# Side-chain changes in a minibinder against a Bradymonadales acyl-CoA thioesterase

Target, an acyl-CoA thioesterase from Bradymonadales (possibly a single domain): MNASNPFSTTLRVRGYELDVFGHVNNAVYLNYFEHCRWEAFGQLGGDVRKSDAQMVVRKLSVEYMAAAFLFDEIEVSLWIERLGRTSATFGQSLRRVADGQVLATAEFVMVTIDASGRPVEVPQWLREQHQA

Starting minibinder, 93 residues: GEPLYRLTVEVDPARGTIALSLTFTDPAAPLLRGSGDRDDATIRRKAEAGASIVKTLEYVLERSAAGDPEARAILRSQAEEQADRLLARLRRH

Folding the sequences together gives this model.
């Protein structure tokens, strides 16, 4: 799972996501990125509901490039940029399907932690996806 | 196209620090407006960036797993200070 072969999912913009200007609120893009990560974890990582460990955000960086509008179909993509022992750096993008316009790109640095908040090793399935 | 800006938030719960930064990643994006007739677009882009600061702050705080309430309060206080500085910068420009 890399930038040339990402995990991707699609969603359609909903009315309650719009601001007073008729655009998707730019902060909602963070929810789109997160939705894609959950879809990937659920499809590739087994039953995430049974895991004692969780991945949490340590850094995010988003470049906002273009507005999204009501009923736009958006492709959200996710790939692994880098893995450390306890951390994963994900690259993500939003692209409007109809015209191919990139709406935003992002980088998320996440750390796997246990119930007490201590960093633990990233899940093995992530290492397998990074090698693949 | 619309202006490009980059918003970055980094949190270190172990050290109790959080930092936010905002930059326009395409210097030409504010200049894509025509002479004078695009001032409203620039104002709108600044307003959207400002709103993004507050919501991105809340997003990171909720997902950084500062489970200890005291640590979360320290991070929130620092984040509010950082956000106030960024918002003040936006008003000046």
């Amino acid at each position: 799972m890399n930038a040339s072969n990402p995990f991707s999912t699609t969603l359609r913009v909903r009315g309650y996501e719009l601001d007073v200007f008729g655009h998707v609120n730019n902060a909602v893009y963070l929810n789109y990125f997160e939705h894609c990560r959950w879809e990937a974890f659920g499809q590739l990582g087994g039953d995430v509901r049974k895991s004692d460990a969780q991945m949490v955000v340590r850094k995010l960086s988003v470049e906002y490039m273009a507005a999204a509008f009501l009923f736009d179909e958006i492709e959200v993509s996710l790939w692994i940029e880098r893995l450390g022992r306890t951390s994963a750096t994900f690259g993500q993008s939003l692209r409007r399907v109809a015209d191919g316009q990139v709406l935003a790109t992002a980088e998320f640095v996440m750390v796997t932690i246990d119930a007490s908040g201590r960093p633990v090793e990233v899940p093995q399935w992530l290492r397998e996806q990074h090698q693949a | 196209g619309e202006p490009l800006y980059r918003l970055t938030v980094e949190v270190d719960p172990a050290r109790g620090t959080i930092a936010l930064s905002l930059t326009f990643t395409d210097p030409a994006a504010p200049l894509l407006r025509g002479s004078g007739d695009r001032d409203d677009a620039t104002i709108r882009r600044k307003a959207e960036a400002g709103a993004s600061i507050v919501k991105t702050l809340e997003y990171v705080l909720e997902r950084s797993a500062a489970g200890d309430p005291e640590a979360r309060a320290i991070l929130r206080s620092q984040a509010e200070e950082q956000a106030d500085r960024l918002l003040a910068r936006l008003r000046r420009h």

The site comprised a target strand running from Val56 to Tyr64, a helical face bearing Asn26, Ala27, Leu30, Glu34 and Arg37, and a loop carrying Asp19, Phe21 and His23. The binder's first strand paired with the target strand through backbone hydrogen bonds, while its first helix lay across the helical face and reached the loop.

All structures and binding outcomes described here were predicted from modeled complexes, and none was measured. Each mutant was made from the best design so far and compared with it, and every change refers to a binder residue.

## 1. p.Glu10Gln and p.Tyr59Arg

In terms of predicted binding, p.Glu10Gln with p.Tyr59Arg was a large step backward from the starting design. Binder Glu10, on the first strand, had rested against target Lys59. Binder Tyr59, on the first helix, had covered target Leu30, Glu34 and Leu60 and hydrogen-bonded to Glu34 and Arg37. The mutant could not be placed reliably on the target. An arginine may have been poorly suited to a spot between leucines and near another arginine, although the two changes were not separated.

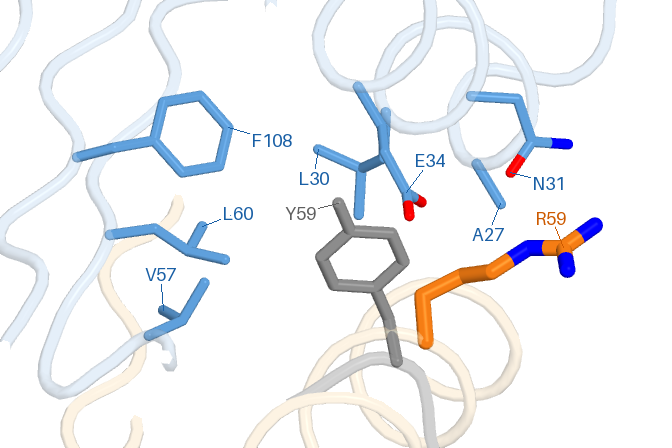
Close-up of p.Tyr59Arg with target Leu30, Glu34 and Leu60, showing the old side chain in gray, the new one in orange and target residues in blue. Dashes in these pictures mark polar contacts in a single prediction; the discussion ignores those that don't recur across predictions.

## 2. p.Val9Tyr and p.Ala65His

With p.Val9Tyr and p.Ala65His, the binder was predicted to bind the target much worse. On the binder's strand, Tyr9 kept the backbone hydrogen bond to target Leu60 and also pressed against that residue. Binder His65, in the loop after the first helix, retained the contact with target Val56 and reached Ile113. These added contacts did not explain the decline, though the larger rings may have been difficult to accommodate.

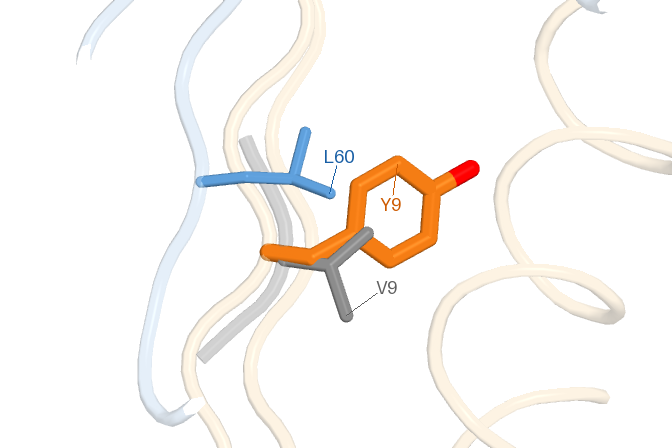
Close-up of p.Val9Tyr with target Leu60.

## 3. p.Arg44Glu, p.Tyr59Ser and p.Glu81Val

Adding p.Arg44Glu, p.Tyr59Ser and p.Glu81Val was expected to make binding far weaker. Binder Arg44 had lain against target Phe21, whereas Glu81, on the second helix, had made no consistent target contact. No dependable binding orientation emerged. Serine was probably too short to replace the tyrosine over the target's leucines, and glutamate may have suited the Phe21 ring less well than arginine did.

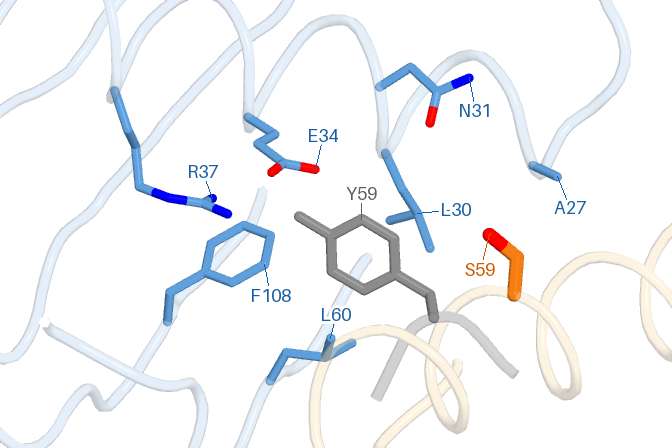
Close-up of p.Tyr59Ser with target Leu30, Glu34, Arg37 and Leu60.

## 4. p.Arg6His, p.Arg63Asn and p.Ser64Val

The combination of p.Arg6His, p.Arg63Asn and p.Ser64Val was predicted to leave the binder far less able to bind. Binder His6 still touched target Glu63. Binder Arg63, at the end of the first helix, had formed a salt bridge with target Glu34 and a backbone hydrogen bond with Val57; the shorter, neutral asparagine made neither. Binder Val64 lost the serine's hydrogen bond to target Arg58 and only grazed Val57. The binder's Thr8 hydrogen bond to target Ser61 and its Pro13 contact with Arg58 also disappeared, suggesting a disturbance beyond the changed residues.

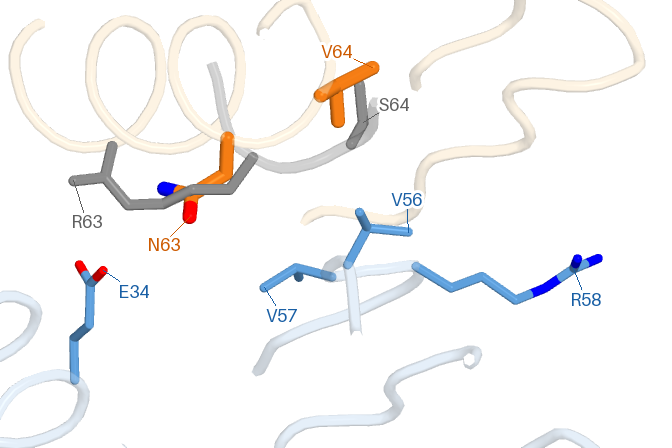
Close-up of p.Arg63Asn and p.Ser64Val with target Glu34, Val56, Val57 and Arg58.

## 5. p.Arg44Glu and p.Tyr59Ser

For computed binding, p.Arg44Glu with p.Tyr59Ser was a major setback. Binder Glu44 no longer held target Phe21, and Ser59 merely brushed target Leu30 and Asn31. Packing was also lost between binder Thr8 and target Ser61, and between binder Thr56 and target Leu60. The pair thus produced a large predicted loss without the p.Glu81Val of mutant 3, plausibly by uncovering both the loop and the leucine patch.

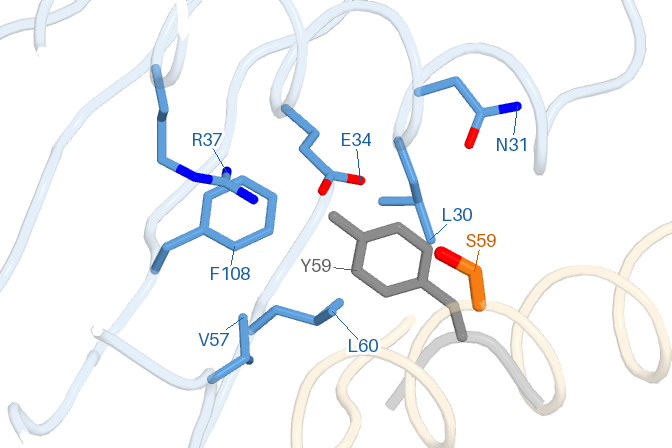
Close-up of p.Tyr59Ser with target Leu30, Asn31, Glu34, Arg37 and Leu60.

## 6. p.Arg6His, p.Leu7Glu and p.Val11Tyr

When p.Arg6His, p.Leu7Glu and p.Val11Tyr were made, the binder was modeled as binding much worse. All lay on the pairing strand, where binder Arg6 had touched target Glu63, and Leu7 and Val11 had made backbone hydrogen bonds to target Val62 and Arg58, respectively. The mutant's position on the target was uncertain. A charge in place of leucine, or a bulky ring in place of valine, could have unsettled the strand.

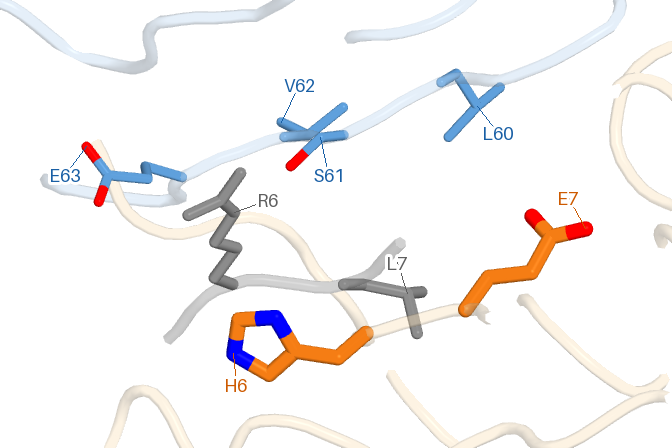
Close-up of p.Arg6His and p.Leu7Glu, laid onto the earlier design's pose, with target Leu60, Ser61, Val62 and Glu63.

## 7. p.Tyr5Arg and p.Tyr59Phe

Introducing p.Tyr5Arg and p.Tyr59Phe was expected to weaken binding sharply. Binder Arg5 kept the backbone bond to target Tyr64 and gained a salt bridge with Glu63, but gave up the tyrosine's packing against Tyr64 and hydrogen bond to Asn26. Binder Phe59 preserved the ring contacts but, lacking a hydroxyl, lost the hydrogen bonds to target Glu34 and Arg37. Among other rearrangements, binder Glu48 lost its hydrogen bond to target His23. Either tyrosine, or both, appeared to supply something its replacement could not.

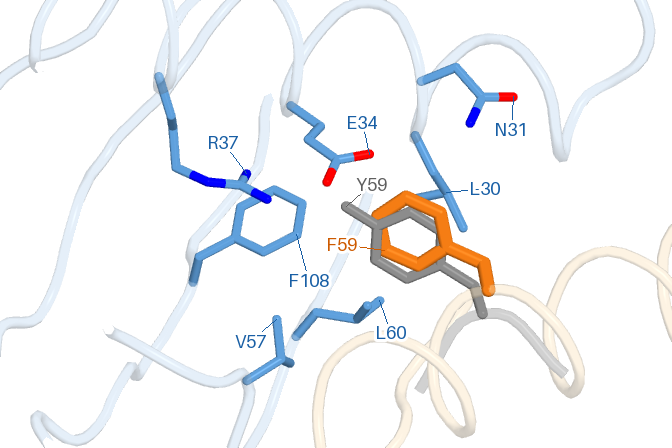
Close-up of p.Tyr59Phe with target Leu30, Glu34, Arg37 and Leu60.

## 8. p.Val11Ile, p.Ser52Val and p.Ser64Pro

The mutant carrying p.Val11Ile, p.Ser52Val and p.Ser64Pro was predicted to be less able to bind. Binder Ile11 kept its backbone bond to target Arg58 but no longer lay against it, while Val52, on the first helix, made firmer contact with target Asn26. Binder Pro64 touched target Val56 in place of the hydrogen bond to Arg58. Proline restricts the backbone, which may explain why neighboring Arg63 lost its backbone bond to target Val57 and its packing against Glu34. Binder Tyr59 also lost contact with target Leu60.

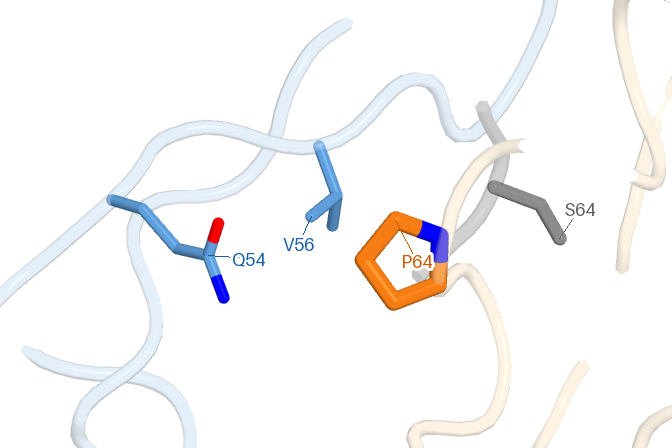
Close-up of p.Ser64Pro with target Gln54 and Val56, the old binder laid onto the new pose.

## 9. p.Thr8Glu and p.Lys55Tyr

In predicted binding, p.Thr8Glu with p.Lys55Tyr fell far behind the best design so far. Binder Thr8 had nestled against target Ser61 and hydrogen-bonded to it, and Lys55, on the first helix, had touched target Ala27. Modeling gave no trustworthy complex. Glutamate favors strands less than threonine does and may have been too long for the serine, though the new tyrosine could also have been responsible.

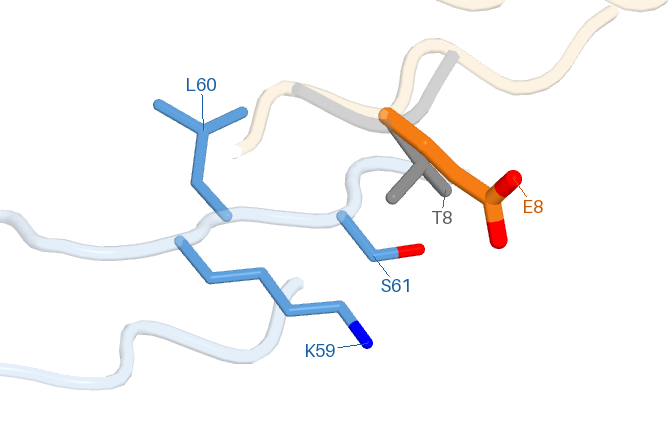
Close-up of p.Thr8Glu with target Lys59, Leu60 and Ser61.

## 10. p.Leu20Met and p.Gln78Arg

With p.Leu20Met and p.Gln78Arg, the binder was predicted to bind the target better. Position 20 lay on the binder's second strand and position 78 on its second helix, and neither contacted the target consistently before or after. Contacts therefore did not explain the gain, which may have arisen within the binder's own fold. Both changes were carried forward, and this mutant became the best design so far.

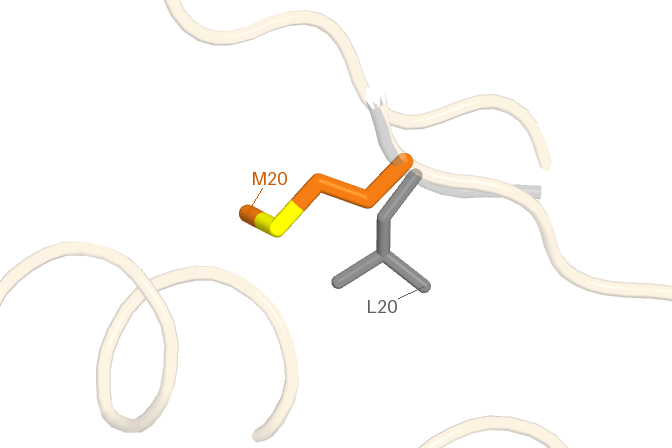
Close-up of p.Leu20Met, with no target residue near enough to be drawn.

## 11. p.Val11Glu and p.Glu48Gln

Adding p.Val11Glu and p.Glu48Gln was expected to make binding much weaker. Binder Glu11 retained the valine's contacts with target Arg58 but formed no salt bridge with it. On the first helix, Gln48 removed a like-charge approach to target Asp19, yet lost the glutamate's hydrogen bond to His23 and contact with Phe21. Binder Ser64 and Ala65 also released target Arg58 and Val56. Any relief of repulsion was apparently outweighed by these losses.

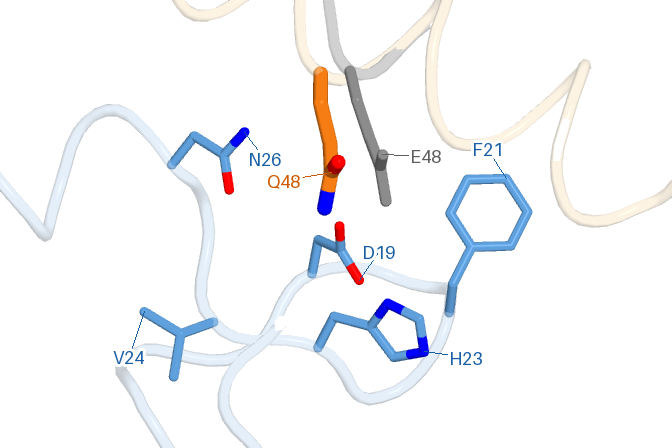
Close-up of p.Glu48Gln with target Asp19, Phe21, His23 and Asn26.

## 12. p.Lys55Ala and p.Gly67Thr

According to the predictions, p.Lys55Ala and p.Gly67Thr left the binder about as able to bind as before. Binder Lys55 had touched target Asn25 and Ala27, and alanine kept only the Ala27 contact. Loop position 67 of the binder had no lasting target contact as either residue. The lysine's length and charge thus seemed dispensable, but the changes were not retained.

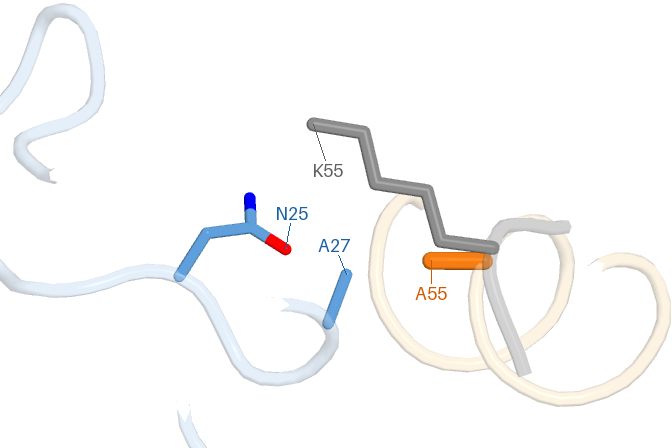
Close-up of p.Lys55Ala with target Asn25 and Ala27.

## 13. p.Val60Met and p.Arg63Ile

In terms of modeled binding, p.Val60Met with p.Arg63Ile was a large step backward. Binder Met60, on the first helix, kept the valine's contact with target Leu60 and extended to Val57. Binder Ile63 still touched target Val57 but lost both the backbone bond to it and the salt bridge with Glu34. Extra nonpolar contact seemed a poor exchange for these polar links.

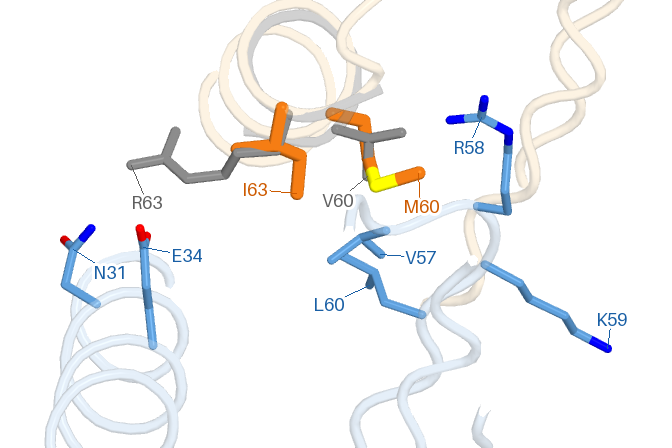
Close-up of p.Arg63Ile and p.Val60Met with target Glu34, Val57 and Leu60.

## 14. p.Gly16Leu, p.Thr42Val and p.His93Leu

When p.Gly16Leu, p.Thr42Val and p.His93Leu were made, the binder was predicted to bind about equally well. These positions lay on its second strand, first helix and C-terminus, and none engaged the target consistently. Binder Pro13 and Ser64 both lost their contacts with target Arg58, suggesting that those interactions were not essential. The mutant was not carried forward.

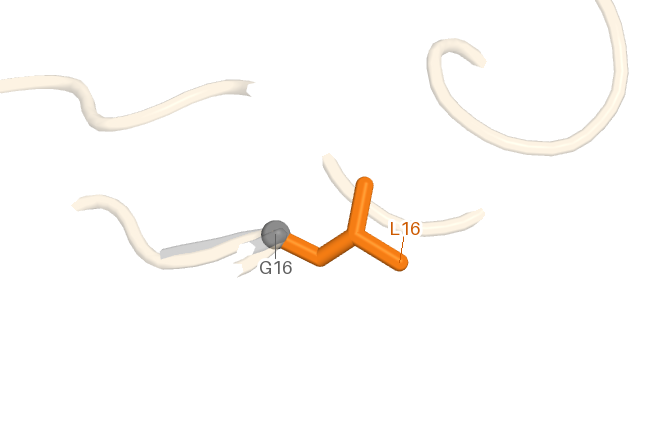
Close-up of p.Gly16Leu, with no target residue within drawing range.

## 15. p.Leu32Asp and p.Lys55Val

Introducing p.Leu32Asp and p.Lys55Val was expected to weaken binding greatly. Binder Leu32, in a loop, had not held the target, while Lys55 had touched target Asn25 and Ala27. No reliable complex was obtained. Since alanine had been tolerated at position 55, losing the lysine was an unlikely cause. Valine's branched side chain may have suited the helix poorly, or the aspartate may have disrupted the binder's own packing.

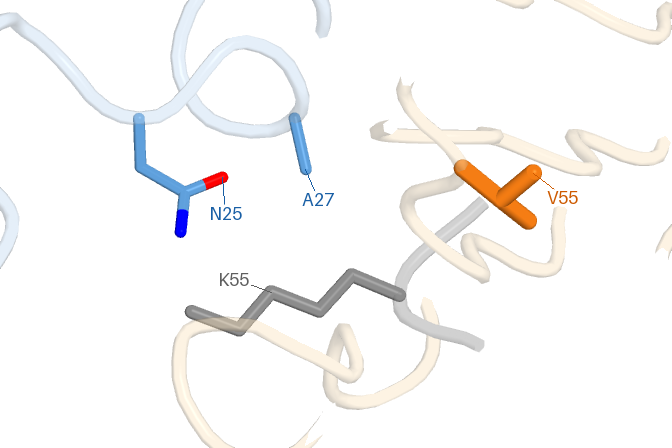
Close-up of p.Lys55Val, laid onto the earlier design's pose, with target Asn25 and Ala27.

## 16. p.Tyr5Gly, p.Glu10Asp and p.Arg63Val

The mutant with p.Tyr5Gly, p.Glu10Asp and p.Arg63Val was predicted to be much less able to bind. Binder Gly5 kept only the backbone bond to target Tyr64, while Asp10 gained a salt bridge with target Lys59. Binder Val63 preserved the contacts with target Val57 but lost the Glu34 salt bridge, as every replacement of Arg63 had. Elsewhere, binder Leu7 gained contact with target Leu30 and Leu60, but the hydrogen bonds to target Ser61 and His23 vanished. The gains apparently could not offset the loss of the tyrosine and arginine.

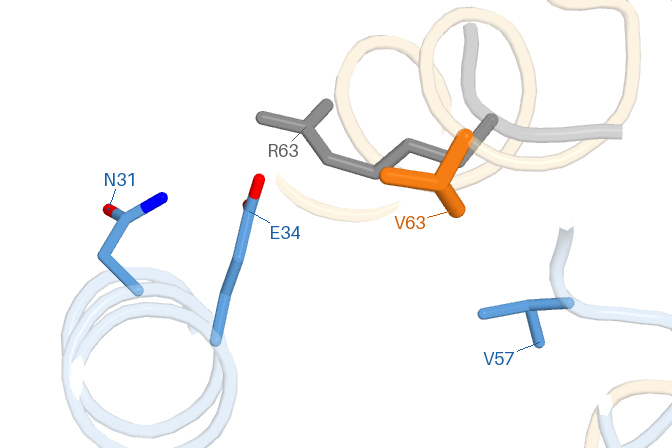
Close-up of p.Arg63Val with target Asn31, Glu34 and Val57.

## 17. p.Val11Gln and p.Glu48Met

For predicted binding, p.Val11Gln with p.Glu48Met was a severe loss. Binder Gln11 kept its contacts with target Arg58 and added a hydrogen bond to the Val57 backbone. Binder Met48 only skimmed the target loop and made no hydrogen bond to His23. The binder shifted, and its Pro13, Ser64 and Ala65 lost their target contacts. As in mutant 11, positions 11 and 48 changed together, so their effects could not be distinguished.

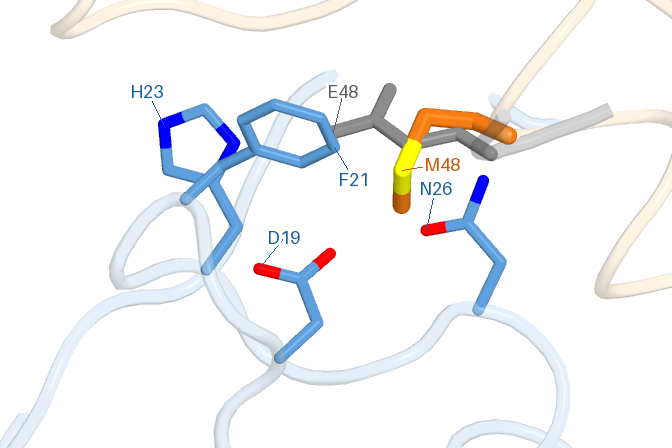
Close-up of p.Glu48Met with target Asp19, Phe21, His23 and Asn26.

## 18. p.Ser35Asp, p.Thr42Val and p.Ala49Ile

With p.Ser35Asp, p.Thr42Val and p.Ala49Ile, the binder was predicted to bind better. Asp35 lay in a binder loop, and Val42 and Ile49 on the first helix; none made sustained target contact. Binder Leu7, however, now rested against target Tyr64, perhaps reflecting a small adjustment of the fold. No single change could be credited, and p.Thr42Val had also appeared in the neutral mutant 14. All three were carried forward.

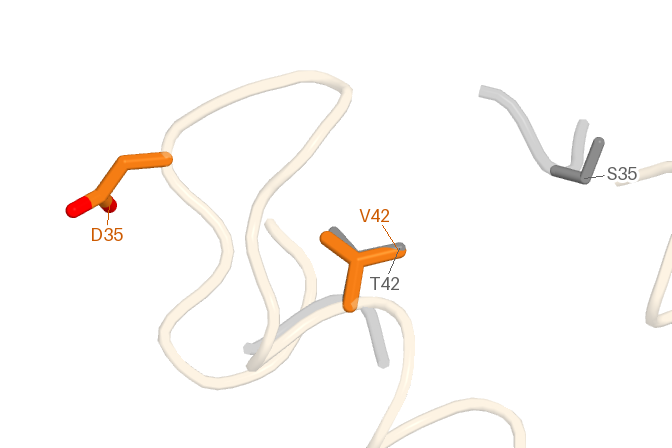
Close-up of p.Ser35Asp and p.Thr42Val, the old binder laid onto the new pose, with no target residue near enough to be drawn.

## The final design and what the target favored

Mutant 18 was the best design overall, combining p.Leu20Met, p.Ser35Asp, p.Thr42Val, p.Ala49Ile and p.Gln78Arg. Its interface was modeled with confidence, and it was predicted to bind far better than the starting design.

Final sequence: GEPLYRLTVEVDPARGTIAMSLTFTDPAAPLLRGDGDRDDAVIRRKAEIGASIVKTLEYVLERSAAGDPEARAILRSRAEEQADRLLARLRRH

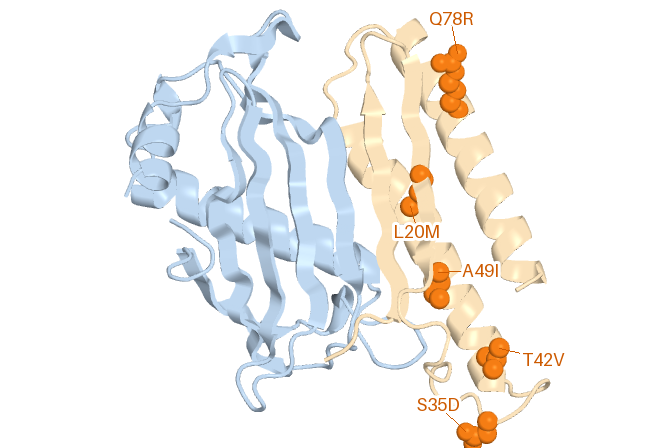
The whole final complex, with the target in pale blue, the binder in pale orange and side chains that differ from the start as orange spheres.

The predictions favored a binder strand paired with target Arg58 to Tyr64. Along it, they favored binder Tyr5 to meet target Asn26 and Tyr64, Thr8 to hydrogen-bond to target Ser61, and modest nonpolar side chains at binder positions 7, 9 and 11.

On the binder's helix, they favored Tyr59, with its ring over target Leu30 and Leu60 and its hydroxyl toward Glu34 and Arg37, and the long, positive Arg63 opposite target Glu34. Binder Arg44 and Glu48 held the target loop at Phe21 and His23, despite the nearby Asp19. Binder position 55 tolerated alanine. Because changes always came in groups, these preferences remained inferences.

The predictions disfavored removing either tyrosine or the Arg63 salt bridge, even in exchange for new contacts, as well as bulky rings at binder positions 9 and 11 and proline at 64. Both predicted gains came from keeping the interface side chains and altering the binder around them.